Side chain changes in a minibinder for a Bacteroidota protein

The surface this minibinder covers is mostly helical, a stretch of aliphatic and aromatic side chains bordered by charged and polar ones. It belongs to a nucleotide modification associated domain-containing protein from Bacteroidota.

Target sequence: MKDYGSAWRILRLPSLTDQIFIKAQRIRGLQQNKEQKVDEGQQSEFIGVINYCIMALIQLENGVVEQPDLSLEDAIVLYDKKVAITKQLMMDKNHDYGEAWRDMRVSSLTDLILQKLLRVKQIEDNQGKTLVSEGIDANYQDMINYSVFALIHLNEE

Starting binder, 66 residues: MTAKERRERDGKRLRRRFLAGEVSSEEYLREAFRLLRAFRRSPGADRRDAPEIFFDLILFFVAHPR

Structure prediction before any mutation:
Amino acid sequence: MKDYGSAWRILRLPSLTDQIFIKAQRIRGLQQNKEQKVDEGQQSEFIGVINYCIMALIQLENGVVEQPDLSLEDAIVLYDKKVAITKQLMMDKNHDYGEAWRDMRVSSLTDLILQKLLRVKQIEDNQGKTLVSEGIDANYQDMINYSVFALIHLNEE
Amino acid sequence: MTAKERRERDGKRLRRRFLAGEVSSEEYLREAFRLLRAFRRSPGADRRDAPEIFFDLILFFVAHPR
């Protein structure tokens, strides 16, 4: 959450999905560009992906509103809840899969994020009939985790 | 002091300084990345801890606006 207050509470899910998509496309563009400081641009965009994904998780659970409805303190509580759930999922998957992310390239992690966005868009285009039954929240959680893994790799280089 | 204990101390201090307005968002991220590198270079550091450490530092930043 980059601003104070809760203006993002008016955003519909397709708007958040489009914002994440723009950032993922910028990341891909930076990866194809051989210029200096590509890593710093990628770091900023992955952090933005994480932020918008957490917003999307909150909007999925709490719904979209016409006017900002959260104090800063209340918004932080909701963010912390989604962070905790997503962290537990990451730790559970790493336990089950032997930390496969260590061998994944940043470009591969980016492609997985784009694949998750494609799935989210398909679910949204079904007019929300399958949002809960399709586990759309898991897609956002996976994109957060892939972004964390990518940031770790960018930091290690 | 163990590598994990140093990381927890340094991370806690960084988060406190950020909440107090003593470091900018850019400074927070730069220091968070530096702390992760320093952890990895520490004797006895378990590299399997990196996702949890990084998750804590970065998601704190995302969840606490500046």

The binder began with its second and third helices against the target. Each candidate was compared with its parent, the best design up to that point. All structures and outcomes here were computed, and nothing was measured at the bench.

The first candidate, R37->M in helix 2, had a large negative predicted effect. The arginine had rested against target N155 and hydrogen bonded to it. Methionine lacks those hydrogen bond donors, but the complex could not be modelled with confidence, so the cause is uncertain.

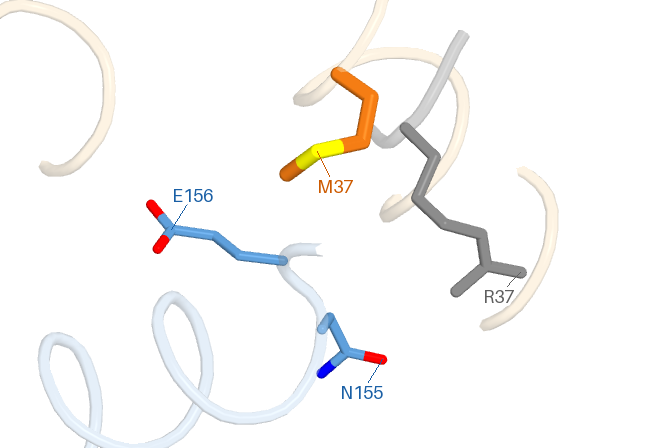
R37->M near target N155 and E156, with the old side chain in gray, the new one in orange and target residues in blue. Dashes in these pictures mark polar contacts in a single prediction; the description keeps to bonds found in a majority of the models.

With E52->K in helix 3, predicted binding was weaker. The glutamate had lain against target K87 and M91, forming a salt bridge with K87, whereas lysine kept only M91. Replacing an attractive charge pair with neighbouring positive charges probably accounted for the loss.

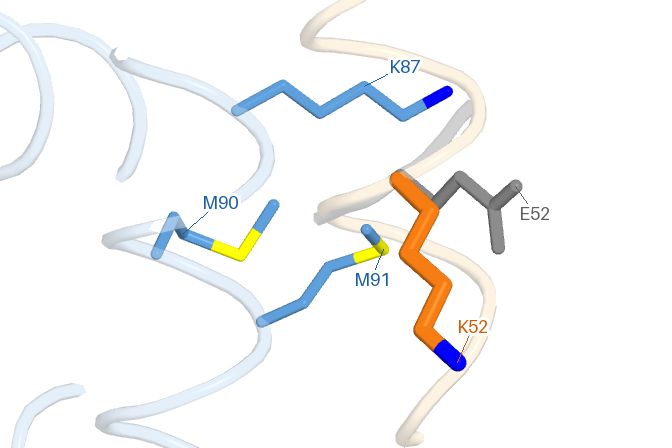
E52->K beside target K87, M90 and M91.

R47->Q, also in helix 3, was predicted to boost binding and was carried forward. Arginine had made a salt bridge to target E156 and leaned on target R102, with a backbone hydrogen bond there too. Glutamine only grazed R102. Lost contacts do not explain a gain, though removing a positive charge beside R102 may have helped.

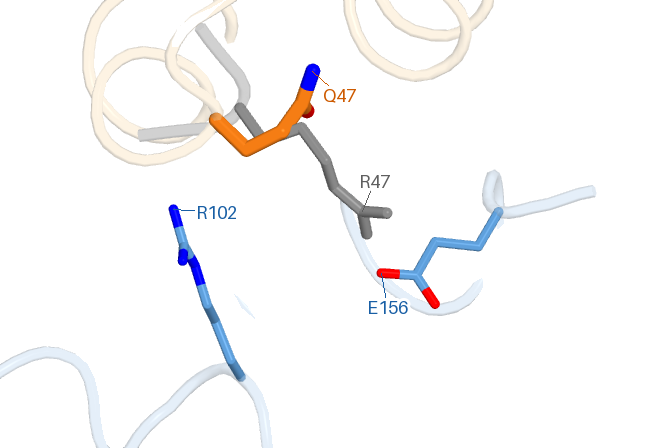
R47->Q with target R102 and E156.

F55->D underperformed the new parent by a wide margin in silico. From the middle of helix 3, the phenylalanine had spanned target V83, T86, K87, M90 and V148. Aspartate reached only M90, and binder E52 lost its salt bridge to target K87. A short, charged group is probably a poor match for this largely nonpolar pocket.

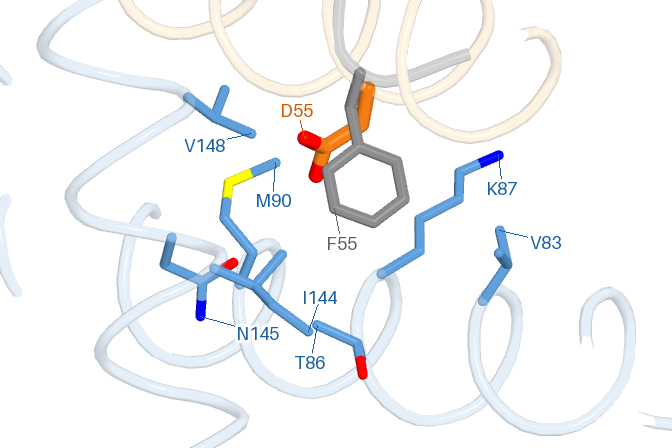
F55->D among target V83, T86, K87, M90 and V148.

One helical turn along, L59->F was predicted to diminish binding sharply. The ring kept leucine's contacts with target I50 and V83 and added I144, but binder V62 came away from I50. The extra bulk may have disturbed the seating of the helix.

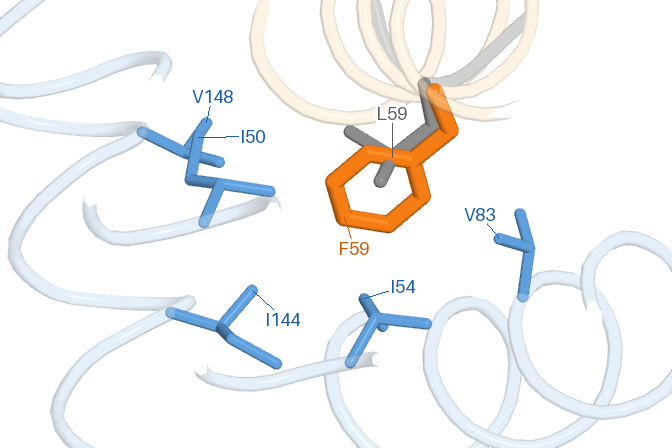
L59->F facing target I50, I54, V83 and I144.

E8->V left predicted binding about the same, and the parent was retained. Neither side chain at this helix 1 position made lasting contact with the target, which fits the indifference to losing a charge.

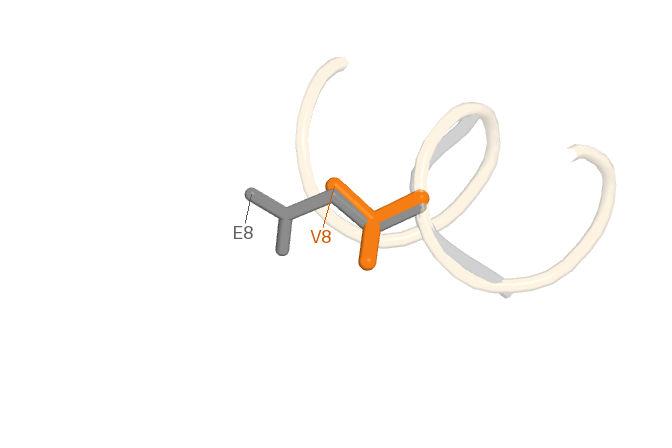
E8->V, with no target residue near enough to draw.

For R40->Y in helix 2, the predicted effect was strongly negative. Tyrosine still lay against target E156 and also reached I152, but a hydrogen bond replaced arginine's salt bridge to E156. This suggests that the charge pairing was worth more than the added packing.

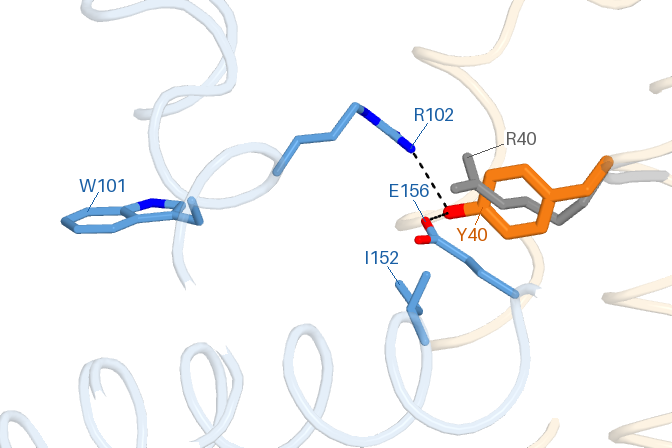
R40->Y near target W101, R102, I152 and E156.

Next door, R41->K made no appreciable difference in silico and was not kept. Arginine had only brushed target E157, and lysine found no stable partner. The swap preserved the charge and apparently had little to disrupt.

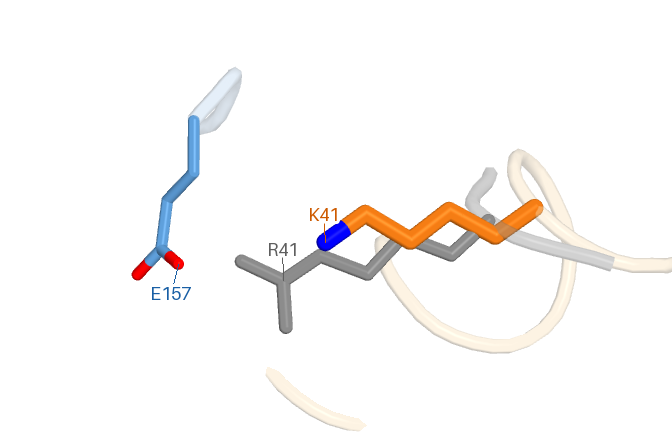
R41->K beside target E157.

Predicted binding was much weaker with P51->G. Early in helix 3, the proline had nestled against target M90, W101, F149 and I152, while glycine merely skimmed M90 and I152. Binder E52 also lost its salt bridge to target K87, and binder F55 lost target V83. Proline likely supplied both a nonpolar surface and a rigid backbone that positioned its neighbours.

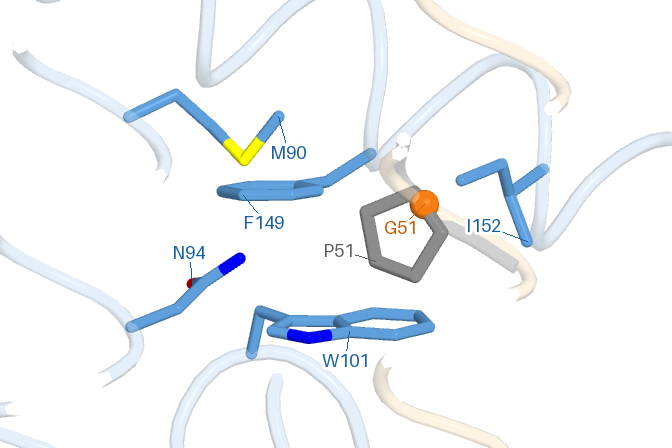
P51->G among target M90, W101, F149 and I152.

The candidate carrying L29->F in helix 2 greatly underperformed in silico. Both side chains touched target I47, so the local contact does not explain it. Elsewhere, binder F55 traded target V83 for I144 and binder V62 left target I50, hinting that the larger ring shifted the fit of helix 3.

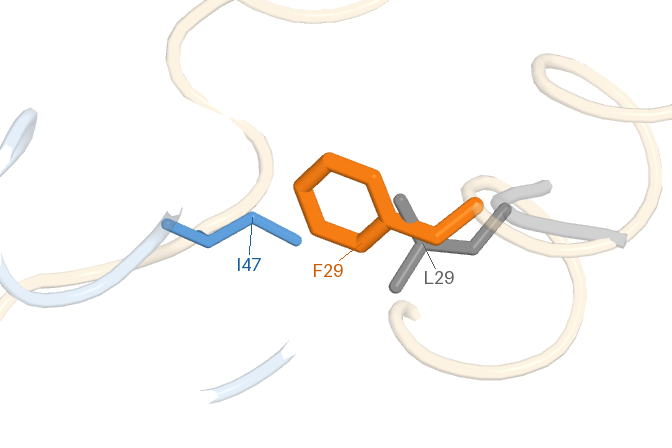
L29->F next to target I47.

R40->P was predicted to diminish binding severely. No reliable placement of the binder emerged. Proline cannot reproduce arginine's salt bridge to target E156, and it may also have distorted helix 2, since it has no backbone NH for a helical hydrogen bond.

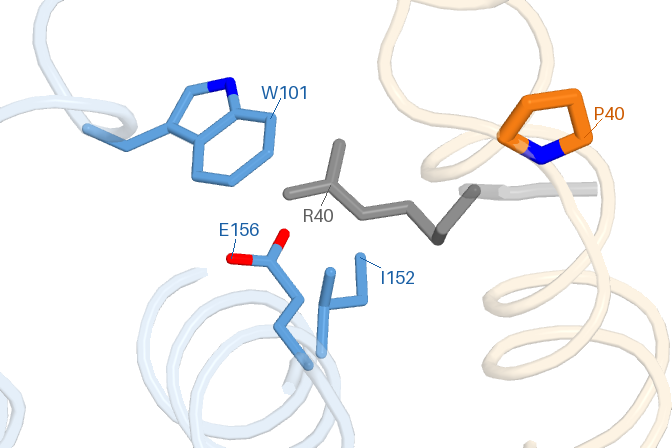
R40->P with target W101, I152 and E156.

F55->V had a large negative predicted effect. Valine held on to target K87, M90 and V148 but missed V83 and T86, and binder L59 and V62 both parted from target I50. Being hydrophobic was apparently not enough without the reach of the ring.

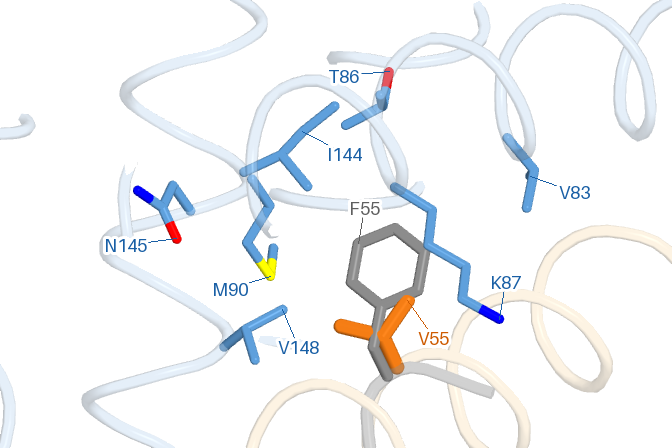
F55->V facing target V83, T86, K87, M90 and V148.

At the same position, F55->N gave far weaker predicted binding. The modelled complex was too uncertain to read contacts from. A small polar amide would presumably struggle to replace phenylalanine between target V83, M90 and V148.

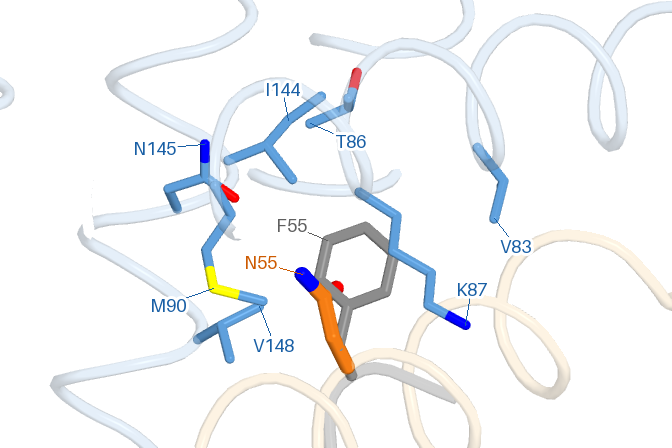
F55->N surrounded by target V83, T86, K87, M90 and V148.

P65->A, in the binder's C-terminal loop, outperformed the parent in silico and joined R47->Q. Proline had touched target M1, while alanine had no consistent partner. However, binder H64 gained a hydrogen bond to target D80, and binder R66 settled against target L72. Releasing proline's backbone constraint may have let these neighbours find better positions.

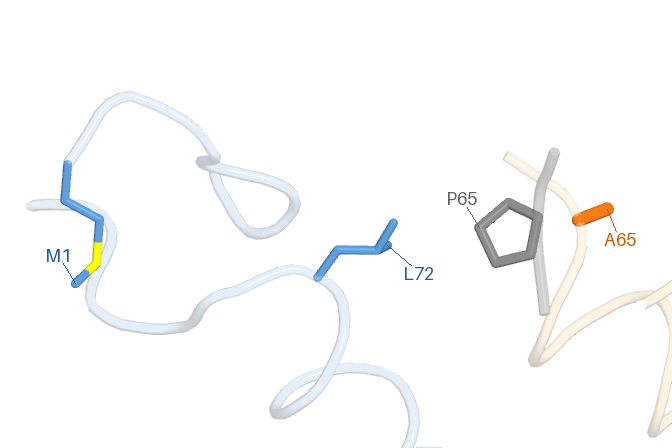
P65->A near target M1 and L72.

The predicted effect of K12->A on this parent was roughly neutral, and the mutation was left behind. As at position 8, neither the old nor the new helix 1 residue steadily engaged the target.

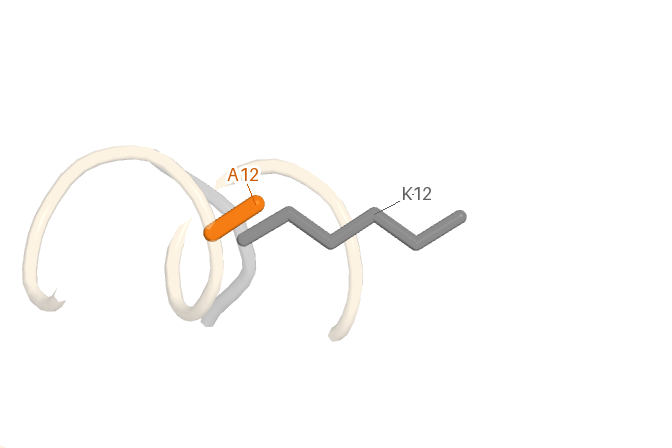
K12->A, with no target residue in drawing range.

I58->W in helix 3 made predicted binding much weaker. Isoleucine had only lightly touched target I47, I50 and L151, and with tryptophan the binder could not be confidently placed. The gap may have been too small for an indole ring, since light contact need not mean spare room.

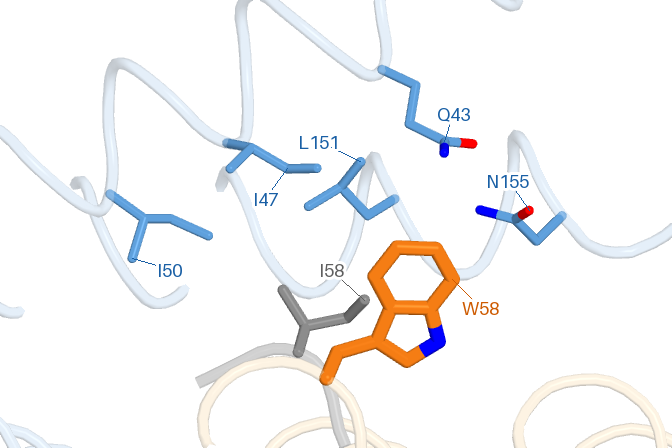
I58->W among target Q43, I47, I50, L151 and N155.

F55->I underperformed heavily in silico. Like valine, isoleucine retained target K87, M90 and V148 while losing V83 and T86. The salt bridge from binder E52 to target K87 disappeared too. A beta-branched side chain seems unable to cover the surface that the flat ring did.

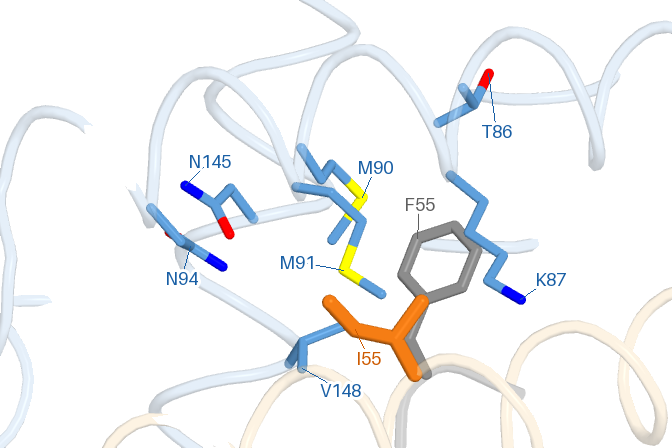
F55->I with target T86, K87, M90 and V148.

F54->A in helix 3 had a positive predicted effect and was kept. Phenylalanine had contacted target V148, L151 and I152, and alanine retained only I152. Binder I58 now met target L151 and binder L59 reached target I54, although binder R37 lost its hydrogen bond to target N155. Trimming the ring may have let the rest of the helix sit more snugly.

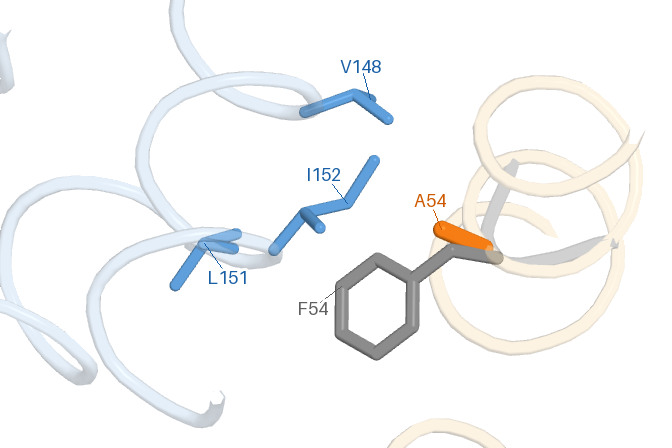
F54->A beside target V148, L151 and I152.

The best design overall was R47->Q/F54->A/P65->A, with far stronger predicted binding than the start and a confidently modelled interface.

Final sequence: MTAKERRERDGKRLRRRFLAGEVSSEEYLREAFRLLRAFRRSPGADQRDAPEIAFDLILFFVAHAR

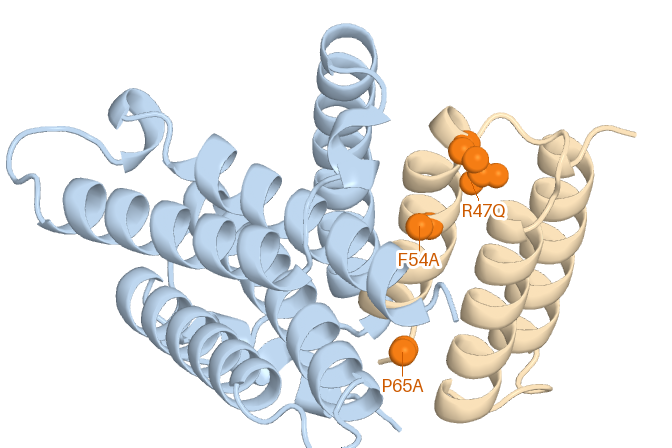
The whole final complex, with the target in pale blue, the binder in pale orange and side chains that differ from the start as orange spheres.

For this target, the predictions favor a binder whose third helix presents a closely fitted nonpolar face. That means phenylalanine at 55 for the pocket around target V83, M90 and V148, proline at 51 against target W101 and F149, and leucine at 59 by target I50. Isoleucine at 58 and, from helix 2, leucine at 29 extend that face. Around it, they favor glutamate at 52 opposite target K87, arginine at 40 opposite target E156, and arginine at 37 against target N155, even though the best design lacked that hydrogen bond. They also prefer neutral glutamine at 47 near target R102, and small alanines at 54 and 65. Positions 8, 12 and 41 tolerated the changes tried.

The predictions argue against smaller or polar replacements at 55, glycine at 51, methionine at 37, and giving up the charge pairs at 40 and 52. They also discourage adding aromatic bulk wherever the surface looks hydrophobic, because at 29, 54, 58 and 59 the smaller aliphatic side chain fared better than the ring.